# Shaping a minibinder against a DUF1259 domain

An arginine stands out from a helix of our target, a DUF1259 domain-containing protein from Bacillota. It is surrounded by largely nonpolar surface, with a beta strand running nearby. Every structure and outcome here comes from computation, and nothing has been measured in an assay.

Target sequence: MTTICRGFLLESIKMNGTDIPPSMGVSQAINFQTEGQKAATTGDFVLTANKVNPVVRTLKEYGIAVTALRSHMLTETPRLFFMHFWAVDNPDKLAYGLRKALGLTNTIM

Starting minibinder, 79 residues: QIIKMSYKEVLDLLAALGASDDIDIKTMAASLYIFPGDDYNDDDEFEISPSKDKDSGSTIVNVSIKKNGKTRRAEFEFQ

Modelled complex:
Amino acid sequence: MTTICRGFLLESIKMNGTDIPPSMGVSQAINFQTEGQKAATTGDFVLTANKVNPVVRTLKEYGIAVTALRSHMLTETPRLFFMHFWAVDNPDKLAYGLRKALGLTNTIM
Amino acid sequence: QIIKMSYKEVLDLLAALGASDDIDIKTMAASLYIFPGDDYNDDDEFEISPSKDKDSGSTIVNVSIKKNGKTRRAEFEFQ
């Protein structure tokens, strides 16, 4: 069984002075899948630069691996980073850690 | 078509659609819990919008809640 929770960045994003609406692909997803007696989770956070370190610390505190970090675009304001994560663990623990990390962002799910 | 449900009713619906055992229920509960910033209670109403993915034949259940001026959404896909 799999589930997908989708979120969108609330902040306005400009590319070369042009506003980019959230519908044009600046979104994040958090997926859960049953894995034996645990849940597997993976997805992406969409983060401004100042959110990267706090989110990494929170994910690491809950045993959630940060598997990739990349910039979104070369010329954008604010600058965005996509952070990929993965873990297989107790679903309650994962949900608590991911909710805490989401609370550090400016995103609606 | 939009249907209103409590948190428990949402979880019971999702479990009925795709839960084989207790871990499936816990995984579904995890997906609802990650909505940032709010604890849900019996007074909170979720809006449910079922649909079908024509390409895969999967059942899609969209769940949303409006609370404290915020709307939160999750999508559940069942094979």

That arginine is R99. The binder starts with its second helix across the site and its fourth strand beside the target's I4. Each variant mutates the current lead, the best binder so far, and is compared with it.

## The helix and its neighboring strand

The first variant combines D21S, Y33Q, T71A and R72H. The binder's Y33 lies against the target's A95, Y96 and R99, while the other three only graze the target. The set seems to hurt predicted binding badly, and the complex cannot be modelled reliably. Losing the broad aromatic ring is a plausible cause, though it is not tested alone.

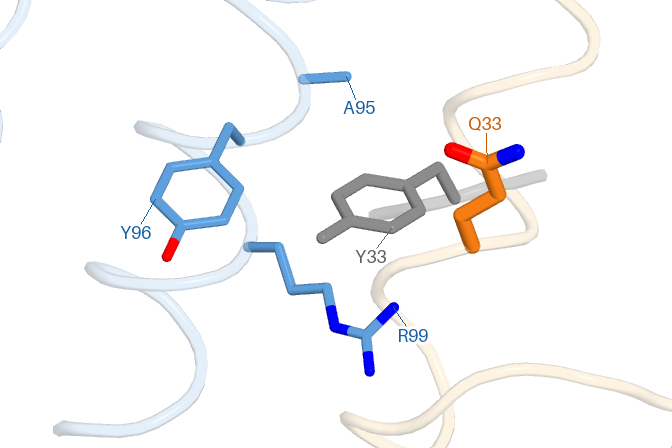
Y33Q laid onto the earlier pose near A95, Y96 and R99, with the old side chain gray, the new one orange and target residues blue. These views use one predicted model apiece and draw its polar contacts as dashes; the text goes by what most predictions agree on, which may be fewer bonds.

Next come T27L, A30L, E75I and F76V. In the binder's helix, T27 touches the target's M1 and F32, and A30 touches F32 and P91. In its strand, E75 pairs backbones with the target's I4, and F76 meets T3. With these mutations in place, predicted binding falls steeply and no dependable pose emerges. The leucines may be too bulky for this close-fitting helix face.

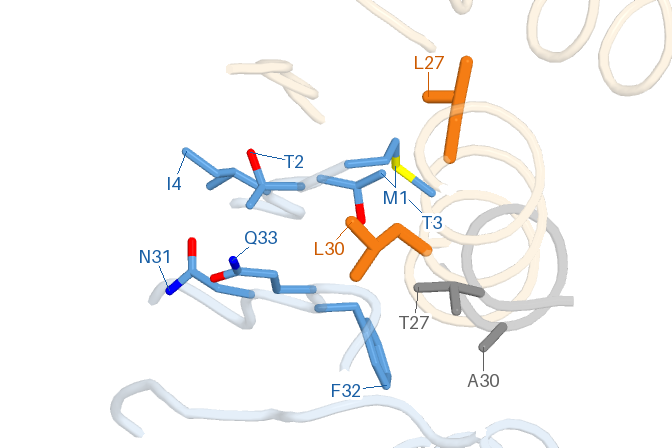
T27L and A30L laid onto the earlier pose near the target's M1, T3 and F32.

Another variant carries I23S, I34W, G37E and A74V. The binder's I23 rests against the target's T34, Q37, K38 and P91, and I34 fills a greasy patch of I30, F32, A95, L98 and L102. G37 and A74 make only glancing contact. Predicted binding worsens sharply, leaving the pose uncertain. Serine probably gives up useful packing, while tryptophan may overfill the patch.

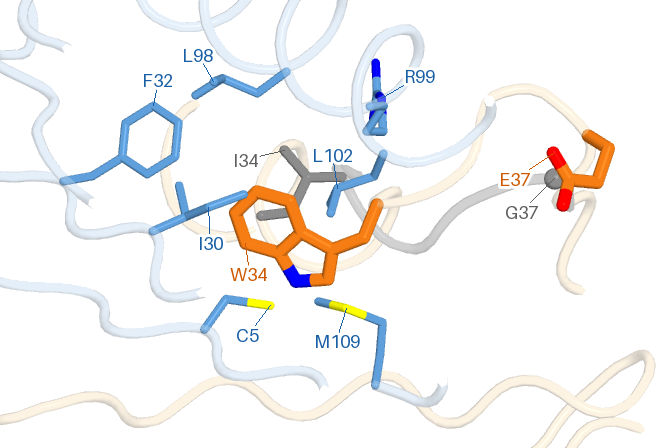
I34W and G37E near the target's I30, F32, R99 and L102.

R72E and F76W change the binder's strand, where R72 skims the target's M109 and F76 meets T3. The pair is a predicted step backward. With no trustworthy pose, we cannot tell whether the charge reversal or the larger ring is responsible.

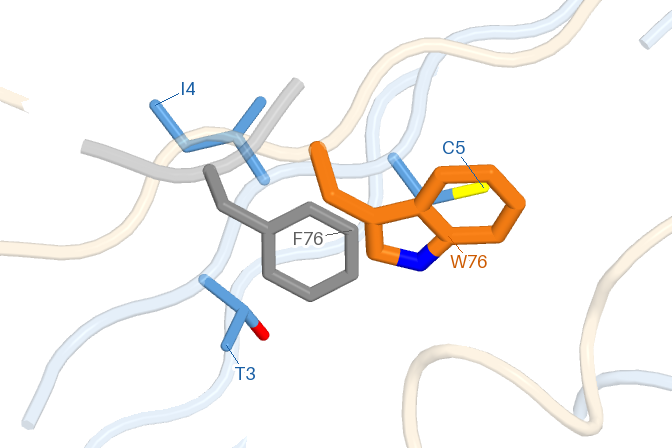
F76W beside the target's T3, I4 and C5.

## The hydrophobic patch beside R99

P36V replaces a binder proline that leans on the target's L102 and M109, and A74S replaces an alanine that brushes I4 and C5. Predicted affinity increases, and both mutations join the lead. V36 holds no lasting contact and S74 only brushes the target's I4. However, the binder's F35 now reaches the target's M109, and the backbone of binder I34 hydrogen-bonds to R99. Removing the rigid proline may let the end of the helix settle.

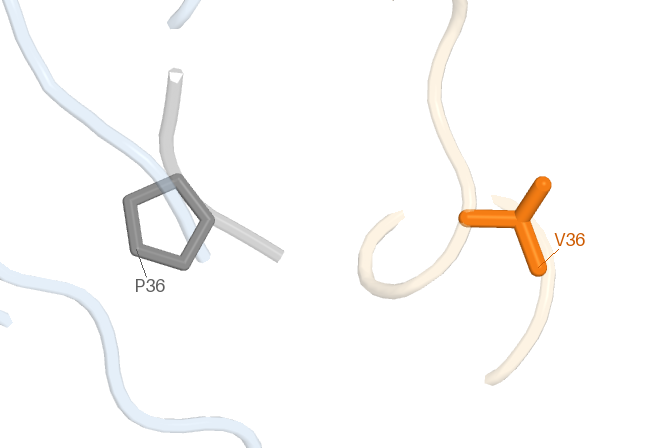
P36V with the old binder laid onto the new pose, and no target residue close enough to draw.

Now consider D24N, I34A, T71I and Q79N. The binder's D24 touches the target's M1 and hydrogen-bonds to T34, and I34 still fills the greasy patch. T71 and Q79 have no regular partners. The modelled binder may well hold the target more avidly, and this variant becomes the current lead.

The pose shifts. N24 keeps the bond to the target's T34 and adds bonds to T3, including its backbone, plausibly because an amide can donate hydrogen bonds as well as accept them. A34 hardly touches the patch, and the binder's F35 now lies against the target's G7, F8, L9, I30 and L102. I71 stays uninvolved.

The strand also changes register, so the binder's N79 pairs with the target's I4, E75 with F8 and R73 with L10. A smaller residue at 34 may permit this longer pairing, but no mutation can claim the gain alone.

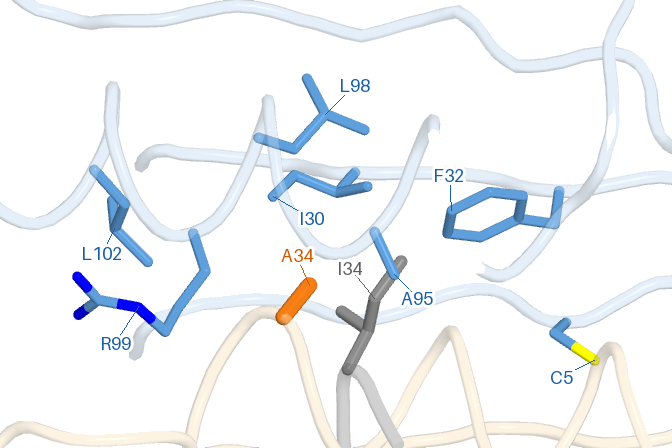
I34A facing the target's I30, F32, A95, L98 and L102.

A34W, D38E, D39Q and S74Y follow. The binder's D38 forms a salt bridge with the target's R99, while A34, D39 and S74 make light contacts, with S74 near the target's F8, L9 and L10. The combination seems to do heavy damage to predicted binding, and the pose is unresolved. Both variants with tryptophan at 34 fare poorly, which suggests crowding, although each has other mutations.

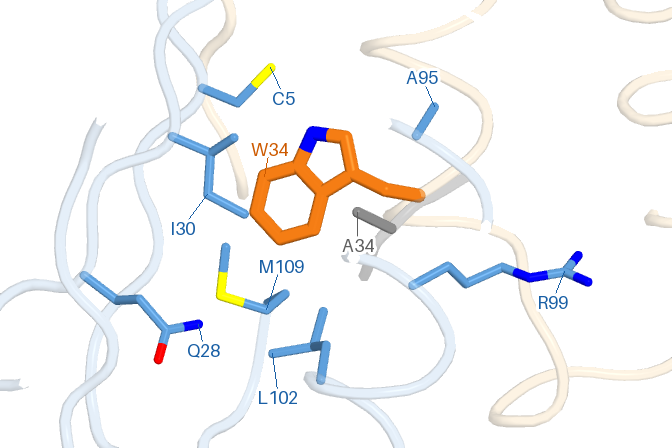
A34W near the target's I30, A95, R99 and L102.

A30L, S31W, F35M and D39E center on the same helix. The binder's A30 meets the target's P91, S31 meets C5 and F32, F35 occupies the patch, and D39 grazes N106. With these in place, computed binding falls a long way and yields no credible pose. Enlarging the small residues could push the helix away, and methionine lacks phenylalanine's flat packing surface.

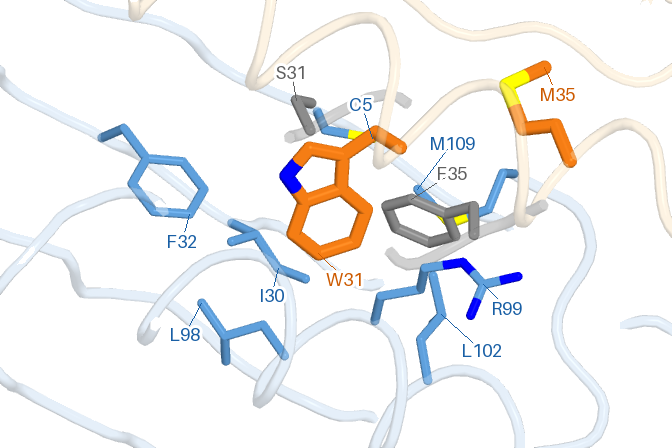
S31W and F35M near the target's C5, I30, F32 and L102.

## Charges and the strand edge

K26E, D38Q, R72E and E75L all alter charges. The binder's K26, D38 and R72 form salt bridges with the target's D92, R99 and E11, respectively. R72 also meets the target's L9, N106 and M109, while E75 pairs with F8 and touches L10. Predicted binding worsens greatly, with no reliable placement. A likely reason is that the bridges are lost and the new glutamates face acidic partners.

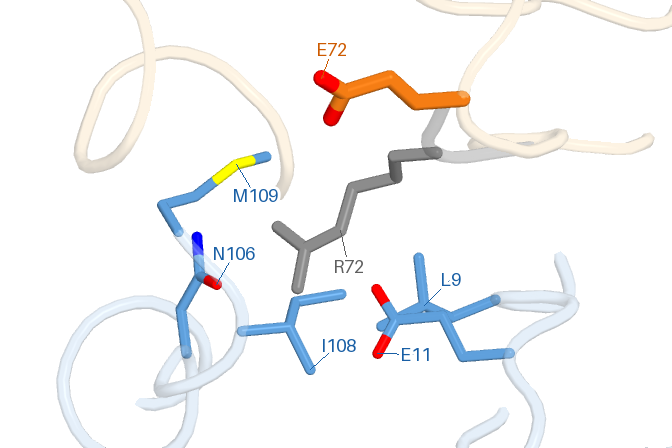
R72E laid onto the earlier pose near the target's L9, E11, N106 and M109.

D12S and R73P pair a binder position away from the interface with one whose backbone bonds to the target's L10. This is a large predicted step backward. Neither new residue engages the target, the pose shifts, and the binder's N24 loses the target's T3. Proline has no backbone NH and fits strands poorly, so it probably disrupts the pairing.

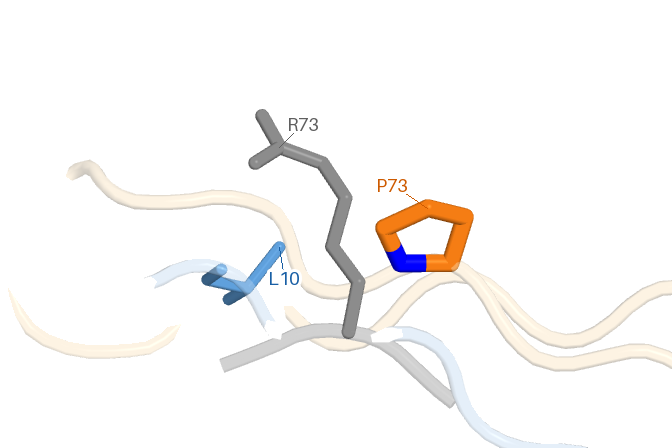
R73P beside the target's L10.

T59L and R73K also combine a noncontacting binder position with the partner of the target's L10. Computed affinity increases, and both are carried forward. K73 keeps the backbone bond and adds packing against L10, perhaps through its flexible hydrocarbon stem. L59 stays off the target, though it could help through the binder's own fold.

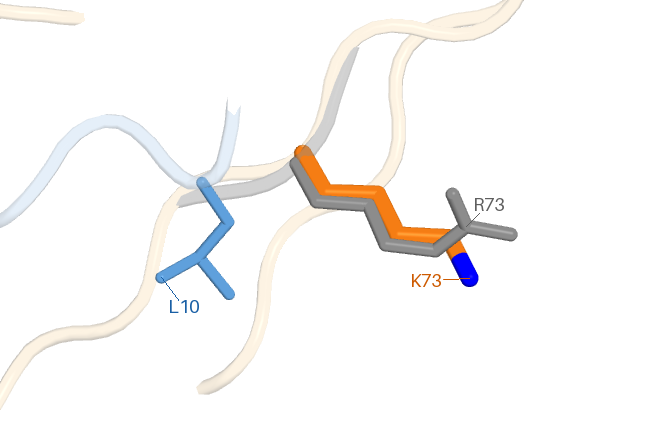
R73K beside the target's L10.

## The flanks of the helix

In K26H, M28Q, G37D and D39E, the binder's K26 and D39 start out bridged to the target's D92 and R99. M28 covers the target's T3 and C5, and G37 skims R99. This variant may well bind far less avidly, according to the prediction. The pose moves, all four positions disengage, and the binder's I23 loses packing. Histidine is shorter than lysine and mostly neutral, and glutamine is more polar than methionine, so either could loosen the helix.

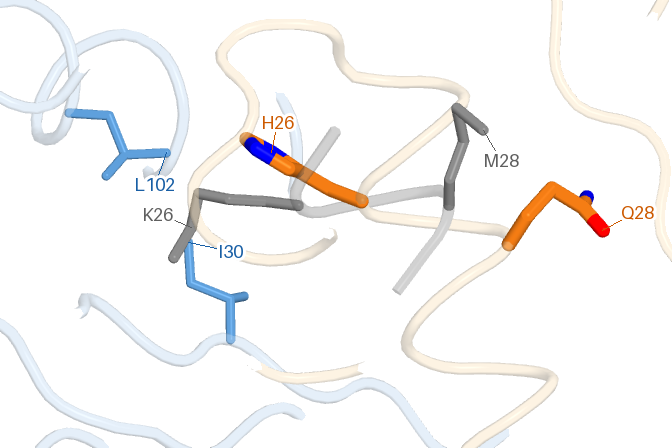
K26H and M28Q with the old binder laid onto the new pose, near the target's I30 and L102.

I23M, K26R, Y33L and K73Q alter binder residues that contact the target's T34-to-K38 region and P91, its D92, its A95-to-R99 surface and its L10, respectively. They seem to hurt predicted binding severely. R26 keeps the salt bridge and L33 keeps tyrosine's partners, but the pose shifts. M23 loses the target's T34, Q73 loses L10, and the binder's N24 releases T3. Those losses may explain the drop, although glutamine can in principle make the same backbone bond as lysine.

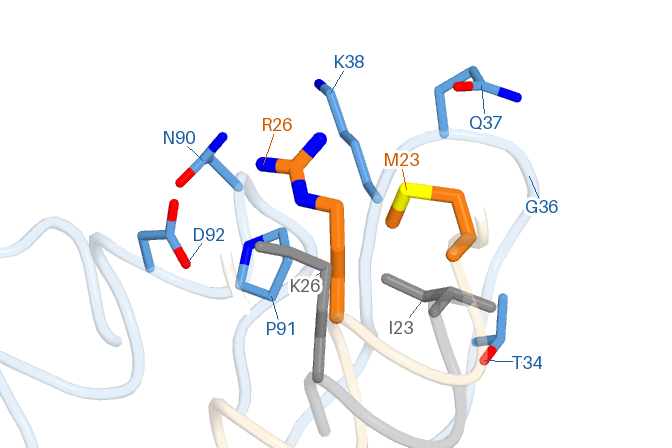
I23M and K26R near the target's T34, Q37, K38, P91 and D92.

Q1E and Y7K change binder residues with no persistent partner on the target. With them in place, predicted binding stays about level, and the lead is unchanged. Neither new side chain engages the target, which fits the neutral result.

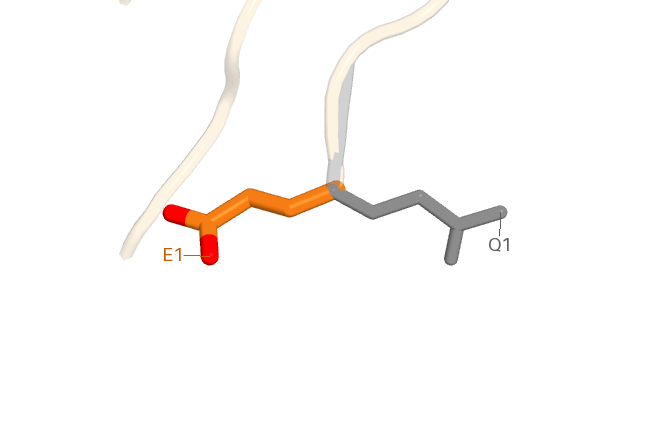
Q1E, with no target residue close enough to draw.

## The helix face and the loop beyond it

T27K and F35Q come next. The binder's T27 sits against the target's F32 and T34, while F35 fills the patch and bonds to R99 through its backbone. Modelled binding worsens drastically. The binder adopts a different pose in which neither position holds the target, probably because these long polar side chains suit the nonpolar surface poorly.

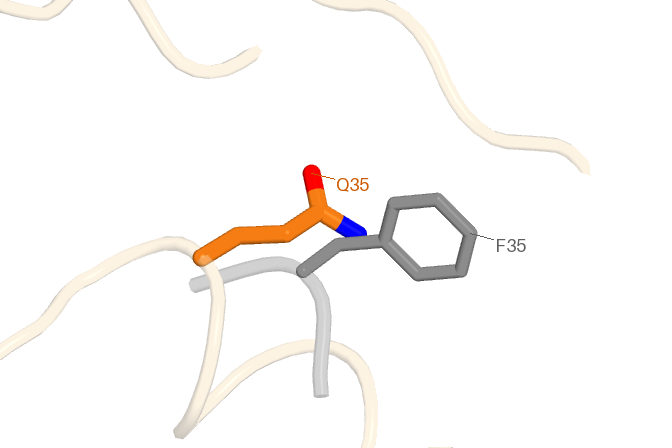
F35Q with the old binder laid onto the new pose, and no target residue close enough to draw.

I23D, N24Q, F35L and Y40E touch both ends of the helix. The binder's I23 lies by the target's K38 and P91, N24 bonds to T3 and T34, F35 is in the patch, and Y40 is free of the target. The result is a major predicted step backward, with no convincing pose. Aspartate removes a greasy contact, glutamine may overreach the hydrogen bonds, and leucine may underfill the patch.

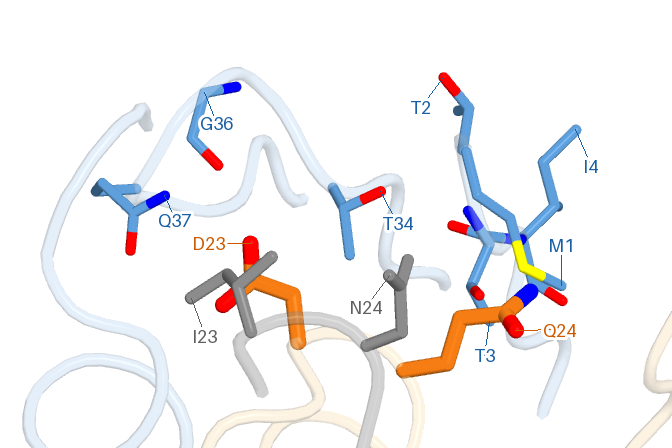
N24Q and I23D laid onto the earlier pose near the target's T3, T34 and Q37.

G37P, Y40V, P50I and I65V involve little existing contact, since only the binder's G37 brushes the target, at R99. Predicted affinity increases, and all four are kept. P37 makes a backbone hydrogen bond to R99 and leans on the target's M109, while the other three stay off the interface. The binder's Y7 and the backbone of V36 also bond to R99, and K70 reaches the target's I108. Proline may stiffen the loop in a useful shape, though the other mutations could help the fold.

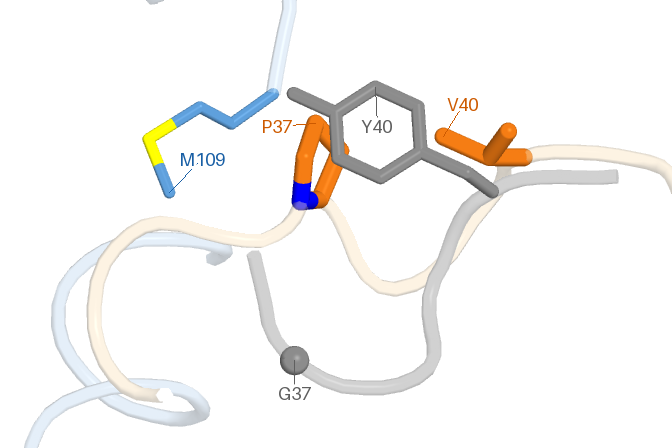
G37P and Y40V with the old binder laid onto the new pose, near the target's M109.

## What the target wants

That last variant is the best overall. It has a confidently modelled interface and is predicted to bind far better than the start.

Final sequence: QIIKMSYKEVLDLLAALGASDDINIKTMAASLYAFVPDDVNDDDEFEISISKDKDSGSLIVNVSVKKNGKIRKSEFEFN

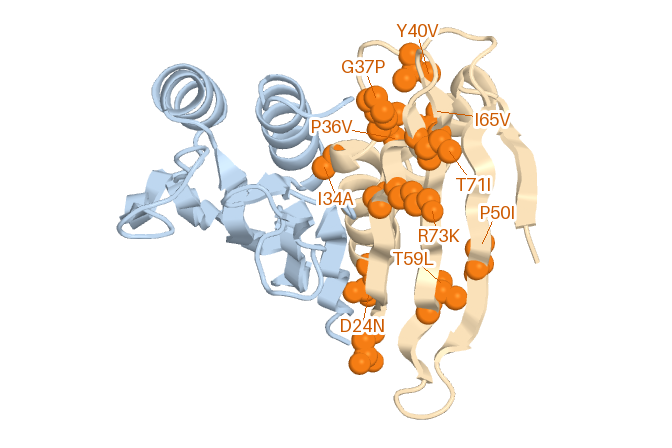
The final complex, with the target pale blue, the binder pale orange and side chains that differ from the start as orange spheres.

Because every variant changes several residues, preferences at single positions remain inferences. The predictions favor a binder helix with an aromatic F35 in the patch around the target's I30 and L102, and Y33 across A95, Y96 and R99. They favor small side chains at binder positions 27, 30, 31 and 34, and hydrophobic ones at 23 and 28. They also favor an amide at 24 for the target's T3 and T34, and a positive charge at 26 for its D92.

Beyond the helix, the favored binder offers backbone carbonyls at 36 and 37 to the target's R99, with proline at 37. Its strand pairs K73, E75, E77 and N79 with the target's L10, F8, R6 and I4, with R72 lying against L9, I108 and M109. The predictions disfavor bulk on the tight helix face, polar replacements for the hydrophobic anchors, acids at 26 and 72, and proline within the paired strand.